The site on this bacterial 8-oxo-dGTP diphosphatase mixes acidic side chains and a lysine with valine, proline and tryptophan, spread over strands, loops and a helix. A binder has to cover the nonpolar surface while accommodating the charges beside it. Nothing here was measured: all structures and effects on binding come from computational prediction.

Target sequence: MFLTTLCYIEKDDCYLMLHRVKKENDLNHDKWIGVGGKFEAEEMPEECMMREVKEETGLTLTSYRARGVITFISNEWGTEYMHLFTADQFTGEITDCDEGELVWVPKKEIKDLKLWEGDKIFLRLLDECEEYFSLKLVYEGDTLVDKKLIIAGKEQKAE

Starting binder, a 63-residue helical minibinder: GPRKLALQIILALIIKAKKKLSKENYEIFNKRAWAIFYATGFKTDEDVYEFKQRLIDLLKELQ

Predicted starting complex, target first:
């Protein structure tokens, strides 16, 4: 099992989205996702998130929030614990990304992008829920087969 | 539907513009492209065709 971060960087009612199109062996091929990656040894989630954002976008984040933890269960790739962030202040200029194309997409158009089905759940939570959340997503291949949401110690409907 | 097709088109052209334009002109293209998208009602397939042509023309203008 492994640890990752994912950050949705905000500007002018948009998220900075990464269209994963650079390689066919990429699990996320042709999908739109946030910016993130795997922890290096001894990193805090915030350190991993800031390093990955700098590496992938060239941006230095100056304000961000931890929004939740996503537990991914995959019959193909095992268990992933992903720390989810949003960030609304940064410095620097966007540089080219080797993993795909970076595009500012208006938040209201995000639901119509080619997304992982489970990502639709936490992207809605980012817009509608101010509280830190814990979301479990179970995949068989590309198919979301189960989900569980806990907010403030109480199980909620994951829609 | 027409609007979802237009969304696919604008994103593809924004990515193309990023590769073809200077940074300054890319930012202009991006801002204008979304303004046109929200100004277009996308009621018919003709609306989508006209939208695509306007963005192609804008891209040529800014090259």
């Amino acid at each position: 099992m492994f640890l990752t971060t994912l950050c949705y960087i905000e500007k002018d009612d948009c998220y900075l989205m990464l269209h994963r199109v650079k390689k066919e062996n990429d699990l996320n091929h042709d999908k739109w996702i946030g910016v993130g990656g795997k922890f290096e040894a001894e990193e805090m989630p915030e350190e991993c998130m800031m390093r990955e954002v700098k590496e992938e976008t060239g941006l230095t984040l100056t304000s961000y929030r931890a929004r939740g933890v996503i537990t991914f269960i995959s019959n193909e790739w095992g268990t992933e614990y992903m720390h989810l962030f949003t960030a609304d202040q940064f410095t620097g200029e966007i540089t080219d990304c080797d993993e795909g194309e970076l595009v500012w997409v208006p938040k209201k158009e995000i639901k119509d992008l080619k997304l992982w089905e489970g990502d639709k759940i936490f992207l809605r939570l980012l817009d509608e829920c101010e509280e830190y959340f814990s979301l479990k997503l179970v995949y068989e291949g590309d198919t979301l087969v189960d989900k569980k949401l806990i907010i403030a110690g109480k199980e909620q409907k994951a829609e | 539907g027409p609007r979802k097709l237009a969304l696919q088109i604008i994103l593809a052209l924004i990515i193309k513009a990023k590769k073809k334009l200077s940074k300054e002109n890319y930012e202009i293209f991006n801002k204008r492209a979304w303004a046109i998208f929200y100004a277009t009602g996308f009621k018919t397939d003709e609306d989508v065709y006209e939208f695509k042509q306007r963005l192609i023309d804008l891209l040529k203008e800014l090259q």

The binder's first helix runs past target D112, E109, W32, V103 and E101, while its second meets target P106, K108, E109 and E93. Substitutions are always in the binder, and each mutant is made from and compared with the current lead, initially the starting design.

N30Q lengthens a second-helix residue that has no steady contact with the target. The modelled interaction gets stronger, and this mutant becomes the current lead. Q30 just reaches target W104, while binder K18 loses a hydrogen bond to the backbone of target L102. The extra reach may help, but so light a contact hardly explains the gain.

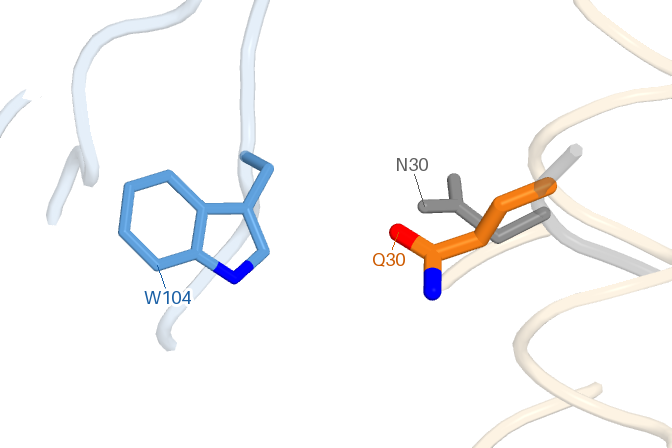
N30Q beside target W104, with the old side chain in gray, the new one in orange and target residues in blue, as in all close-ups. Dashes in these pictures mark polar contacts in a single prediction; the discussion ignores those that don't recur across predictions.

I14Q changes a first-helix isoleucine that grazes target V103. The mutant is a poorer predicted binder. Q14 sits more fully against V103, but a valine offers an amide no hydrogen-bonding partner, so isoleucine is probably the better fit.

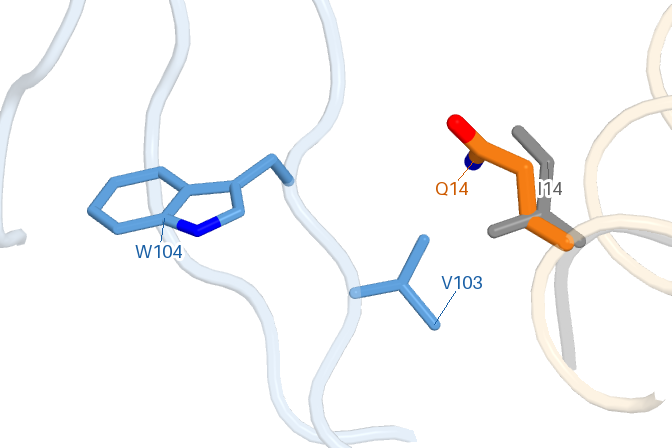
I14Q with target V103 and W104.

I15V and Y38Q come together. I15, in the first helix, rests against target E101 and V103; Y38, in the second, lies against target K108 and E109 and hydrogen-bonds to E109. The pair is predicted to be neutral and is not kept. V15 retains only E101, while Q38 moves against target P106 and preserves the hydrogen bond. Elsewhere, binder K19 loses its salt bridge to E101 and binder R3 gains one to target D112, among other shifts that may offset each other.

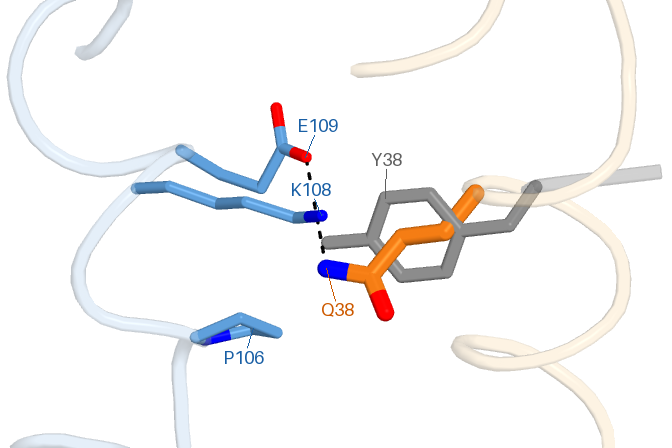
Y38Q with target P106, K108 and E109.

F37H and Y38H put histidines in place of neighboring aromatics that both lean on target E109. Together they are predicted to diminish binding. H37 only brushes E109, and H38 rests on target P106 and K108 without the hydrogen bond. A looser hold on E109 is a plausible cause, though the two substitutions cannot be separated.

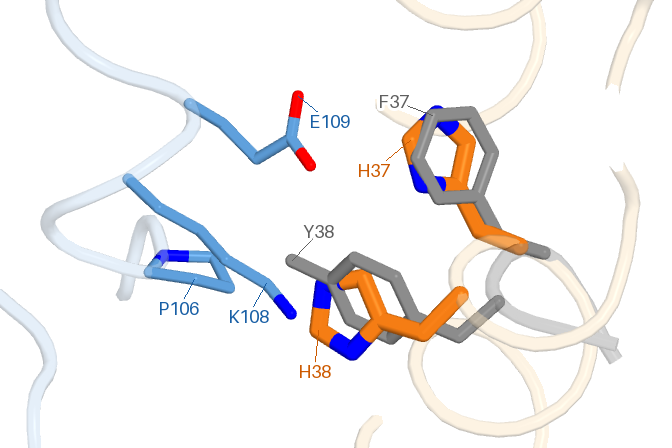
F37H and Y38H with target P106, K108 and E109.

L7A trims a first-helix leucine lying against target E109 and D112. The modelled interaction gets much weaker, and the binder can no longer be placed with confidence. Even acidic side chains have nonpolar carbons for a leucine to cover, and alanine is probably too small to do so.

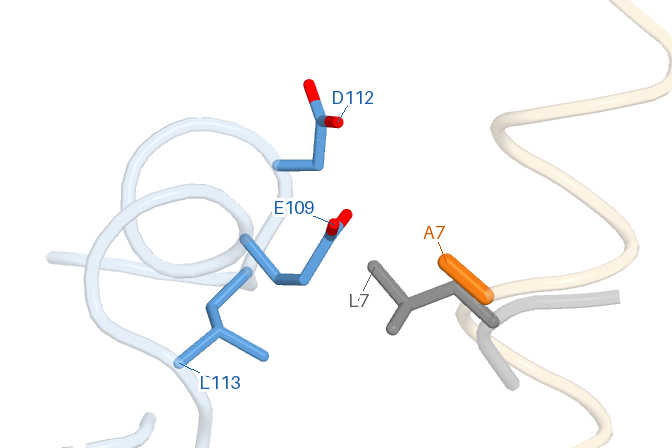
L7A with target E109, D112 and L113.

Y38S removes the ring that lies along target K108 and E109, along with its hydroxyl link to E109. This is predicted to be deleterious. S38 hydrogen-bonds to K108 instead, and binder R3 pairs with target D112 but comes close to the like charge of target K111. Serine seems too short to stand in for tyrosine at E109.

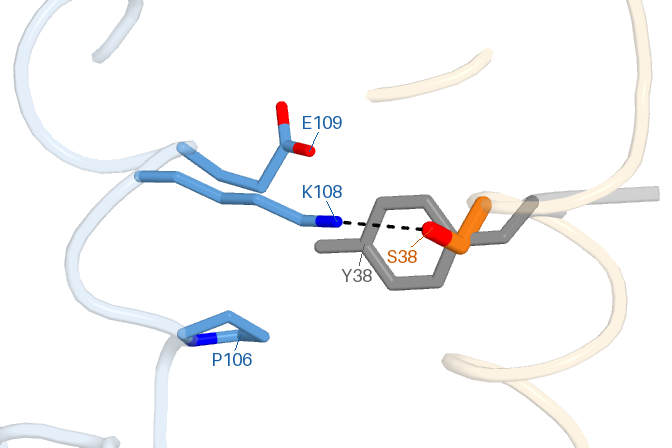
Y38S with target P106, K108 and E109.

I14F puts an aromatic ring where isoleucine lightly touches target V103. The result is a far poorer predicted binder. F14 settles against V103, but binder I15 loses that contact and binder K19 loses its salt bridge to target E101. As with glutamine, closer contact brings no benefit, suggesting that this spot suits isoleucine's compact, branched shape.

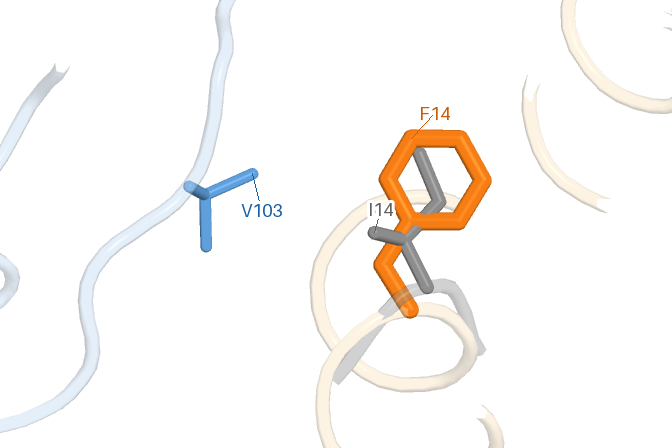
I14F with target V103.

W34F shrinks a second-helix tryptophan that spans target P106 and E109, and T40I changes a loop residue with no steady target contact. Predicted binding falls sharply. F34 keeps P106 but loses E109, and I40 makes no lasting contact. The smaller ring is the likelier cause, although it is not tested alone.

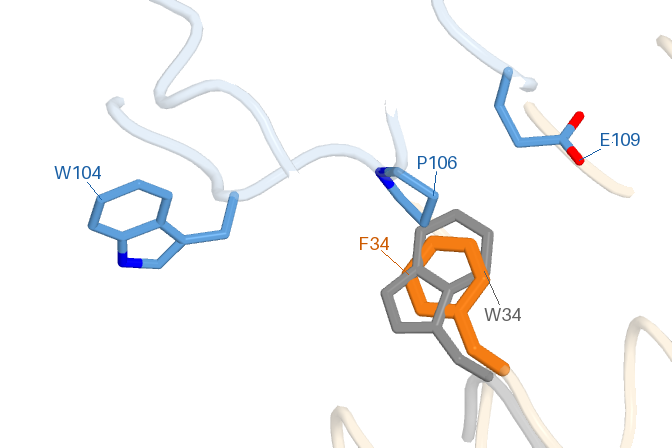
W34F with target W104, P106 and E109.

Y38E places an acid where tyrosine meets target K108 and E109. The modelled interaction gets weaker. E38 forms a salt bridge with K108, but the hydrogen bond to E109 is gone and binder W34 also slips off E109. Of the replacements at 38, only glutamine keeps that bond, and only its mutant holds level, which suggests that bonding to E109 matters more than engaging K108.

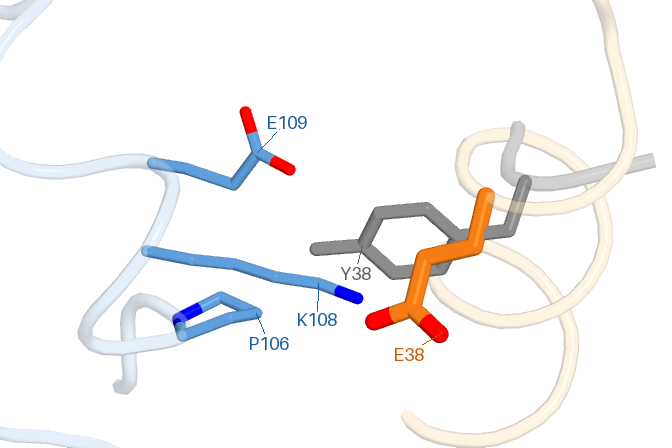
Y38E with target P106, K108 and E109.

K4Y replaces a first-helix lysine that rests against target D112 in the current lead. The substitution is predicted to be neutral and is not adopted. Y4 only skims D112, so neither close contact nor positive charge appears essential here.

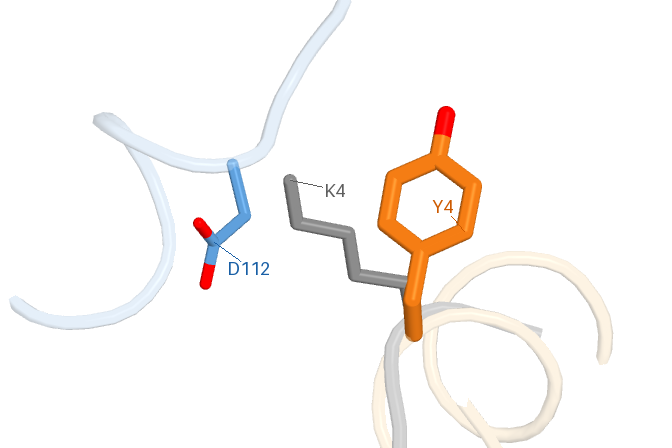
K4Y with target D112.

R3M takes the charge from the adjacent position, where arginine forms a salt bridge with target E109. This mutant is a poorer predicted binder. M3 finds no steady contact, probably because an uncharged side chain has little to hold it at the carboxylate.

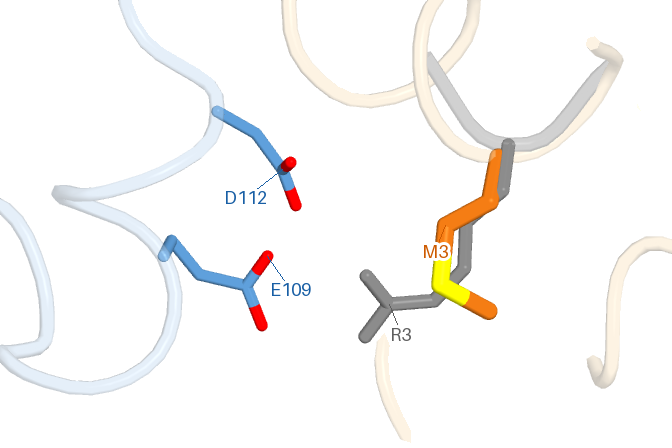
R3M with target E109 and D112.

L7Q offers a polar side chain in place of the leucine against target E109 and D112. It is predicted to diminish binding, though less severely than alanine. Q7 hydrogen-bonds to E109, including its backbone, but no longer nestles against the two acids. Both results point to a need for nonpolar bulk, which hydrogen bonds do not fully replace.

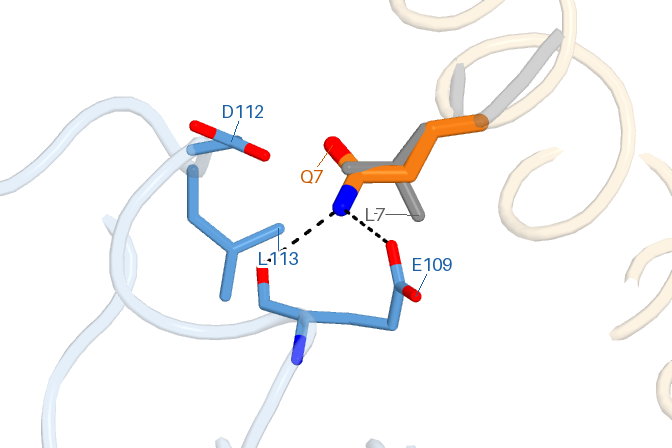
L7Q with target E109, D112 and L113.

K18R and Q30Y enlarge two lightly engaged residues: first-helix K18 brushes target I94 and L102, and Q30 brushes target W104. The combination is predicted to be strongly deleterious. No reliable binding arrangement emerges, so there are no new contacts to interpret. Crowding is possible, but this mutant cannot say which substitution would cause it.

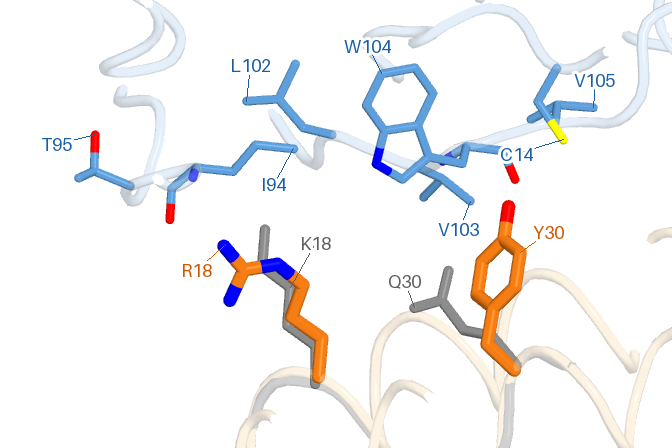
K18R and Q30Y laid onto the current lead's pose, with target C14, I94, T95, L102, V103, W104 and V105.

I15V returns, now with E27M. I15 contacts target E101 and V103, and second-helix E27 is in marginal contact with the target's K11. Predicted binding is essentially unchanged, and the current lead stays. V15 again keeps only E101, while M27 remains at the fringe of K11. Valine at 15 thus appears tolerable in two different pairings.

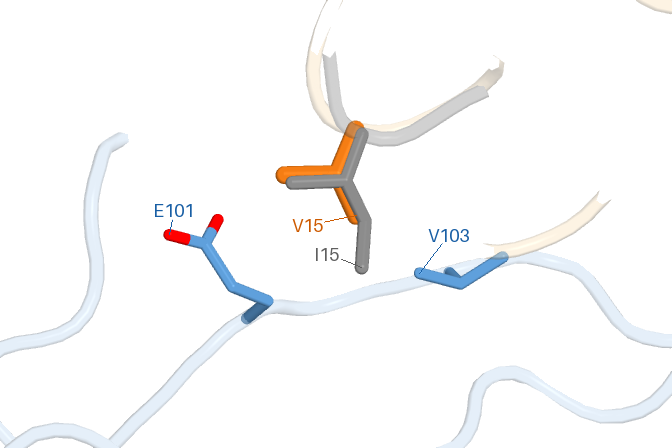
I15V with target E101 and V103.

L11R charges a first-helix leucine that sits against target W32, and E27D shortens the glutamate grazing the target's K11. The modelled interaction gets far weaker, leaving the binder's position uncertain. Forcing a long, charged side chain into a nonpolar contact is the more likely explanation, but E27D may contribute.

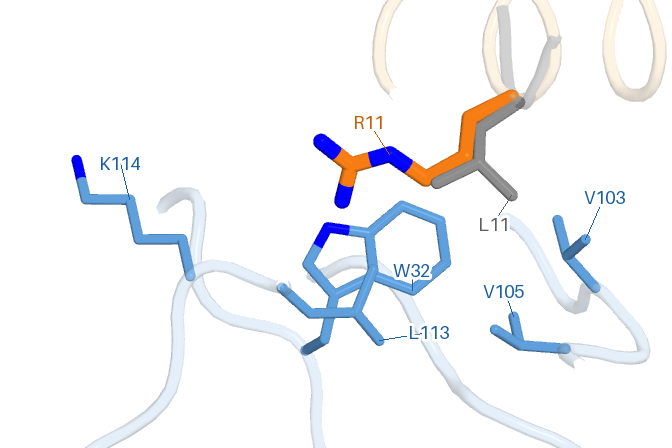
L11R laid onto the current lead's pose, with target W32, V103, V105, L113 and K114.

K18R is next paired with Y49K. K18 lightly touches target I94 and L102, and Y49, in the third helix, has no steady target contact. The pair is predicted to boost binding, and both substitutions enter the current lead. R18 hydrogen-bonds to the backbone of target T95 and forms a salt bridge with target D96, while K49 stays out of the interface. Arginine's reach and broad guanidinium group plausibly suit this acidic loop, though a contribution from Y49K cannot be excluded. The result also casts suspicion on Q30Y in the earlier pairing.

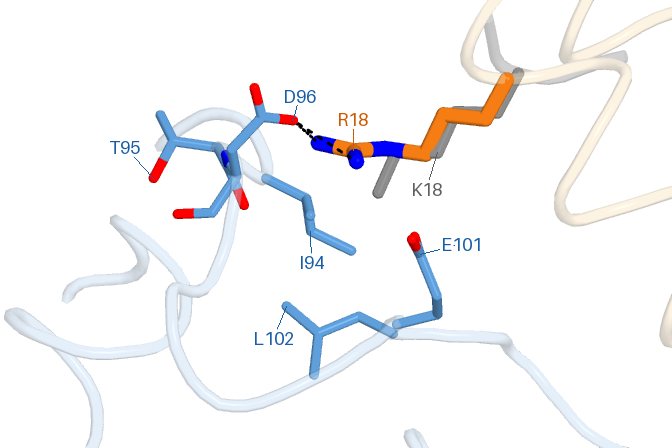
K18R with target I94, T95, D96, E101 and L102.

T40I and V48A alter a loop residue and a third-helix residue, neither in steady contact with the target. The mutant is neither a better nor a poorer predicted binder and is set aside. Neither new side chain reaches the target, although binder L7 loses contact with target E109. That T40I is tolerated here points further to W34F as the source of the earlier loss.

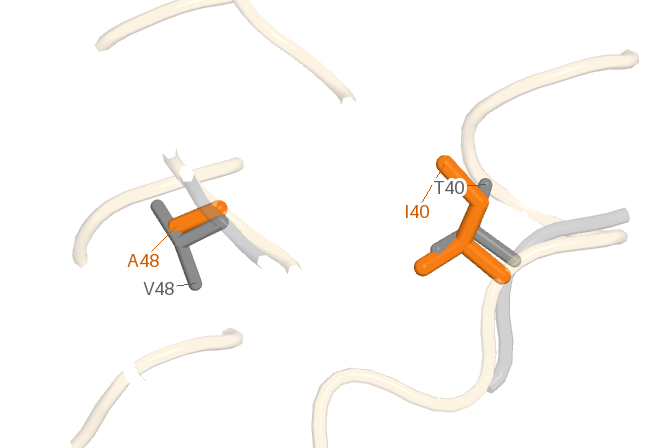
T40I and V48A, with no target residue close enough to draw.

K43Q removes a charge from a loop position that does not engage the target. The modelled interaction holds steady, and the substitution is not carried forward. Q43 is likewise out of contact, which probably explains the indifference.

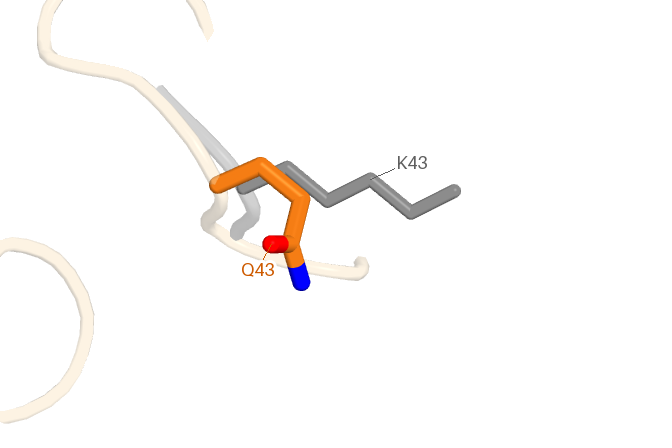
K43Q, with no target residue near enough to show.

L13E and E61K change the charge at non-contacting positions in the first and third helices. They are predicted to be neutral together, so the current lead is retained. Neither new residue engages the target, and their opposing charge changes may partly cancel.

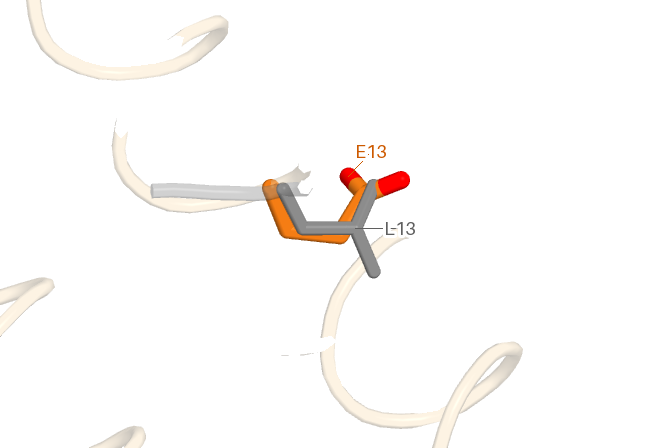
L13E, with no target residue within drawing range.

The best design overall carries N30Q, K18R and Y49K. It is a far better predicted binder than the start, and its interface is modelled with confidence.

Final sequence: GPRKLALQIILALIIKARKKLSKENYEIFQKRAWAIFYATGFKTDEDVKEFKQRLIDLLKELQ

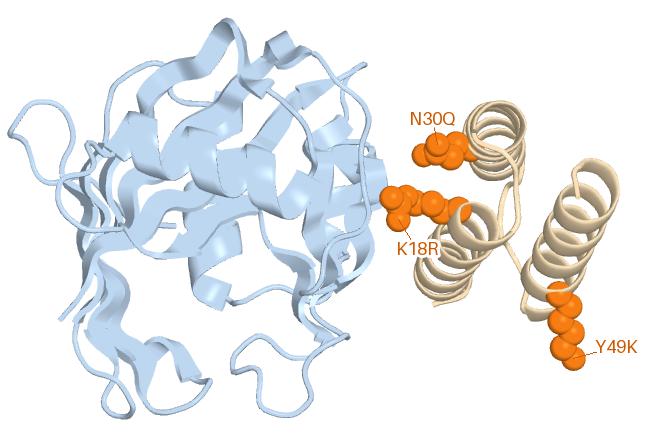
The final complex, with the target in pale blue, the binder in pale orange and side chains that differ from the start as orange spheres.

For this target, the predictions favor a binder that surrounds E109 with complementary side chains: a positive charge at binder position 3, leucine's nonpolar bulk at 7, large aromatics at 34 and 37, and a long hydrogen-bond donor such as tyrosine at 38. They also favor leucine at 11 against target W32, isoleucine at 14 near target V103, glutamine at 30, and arginine at 18 reaching target T95 and D96. The evidence for 11, 18, 34 and 37 comes from paired substitutions and is less certain. Binder K19 and K23 add salt bridges to target E101 and E93, but are never varied.

Positions 4 and 15 allow some latitude, as do most of the non-contacting positions tried. The predictions argue against shrinking the side chains around target E109, trading nonpolar contacts for polar ones, giving up the hydrogen bond to E109 for a bond to target K108, and adding a bulky ring at binder position 14 or, possibly, 30.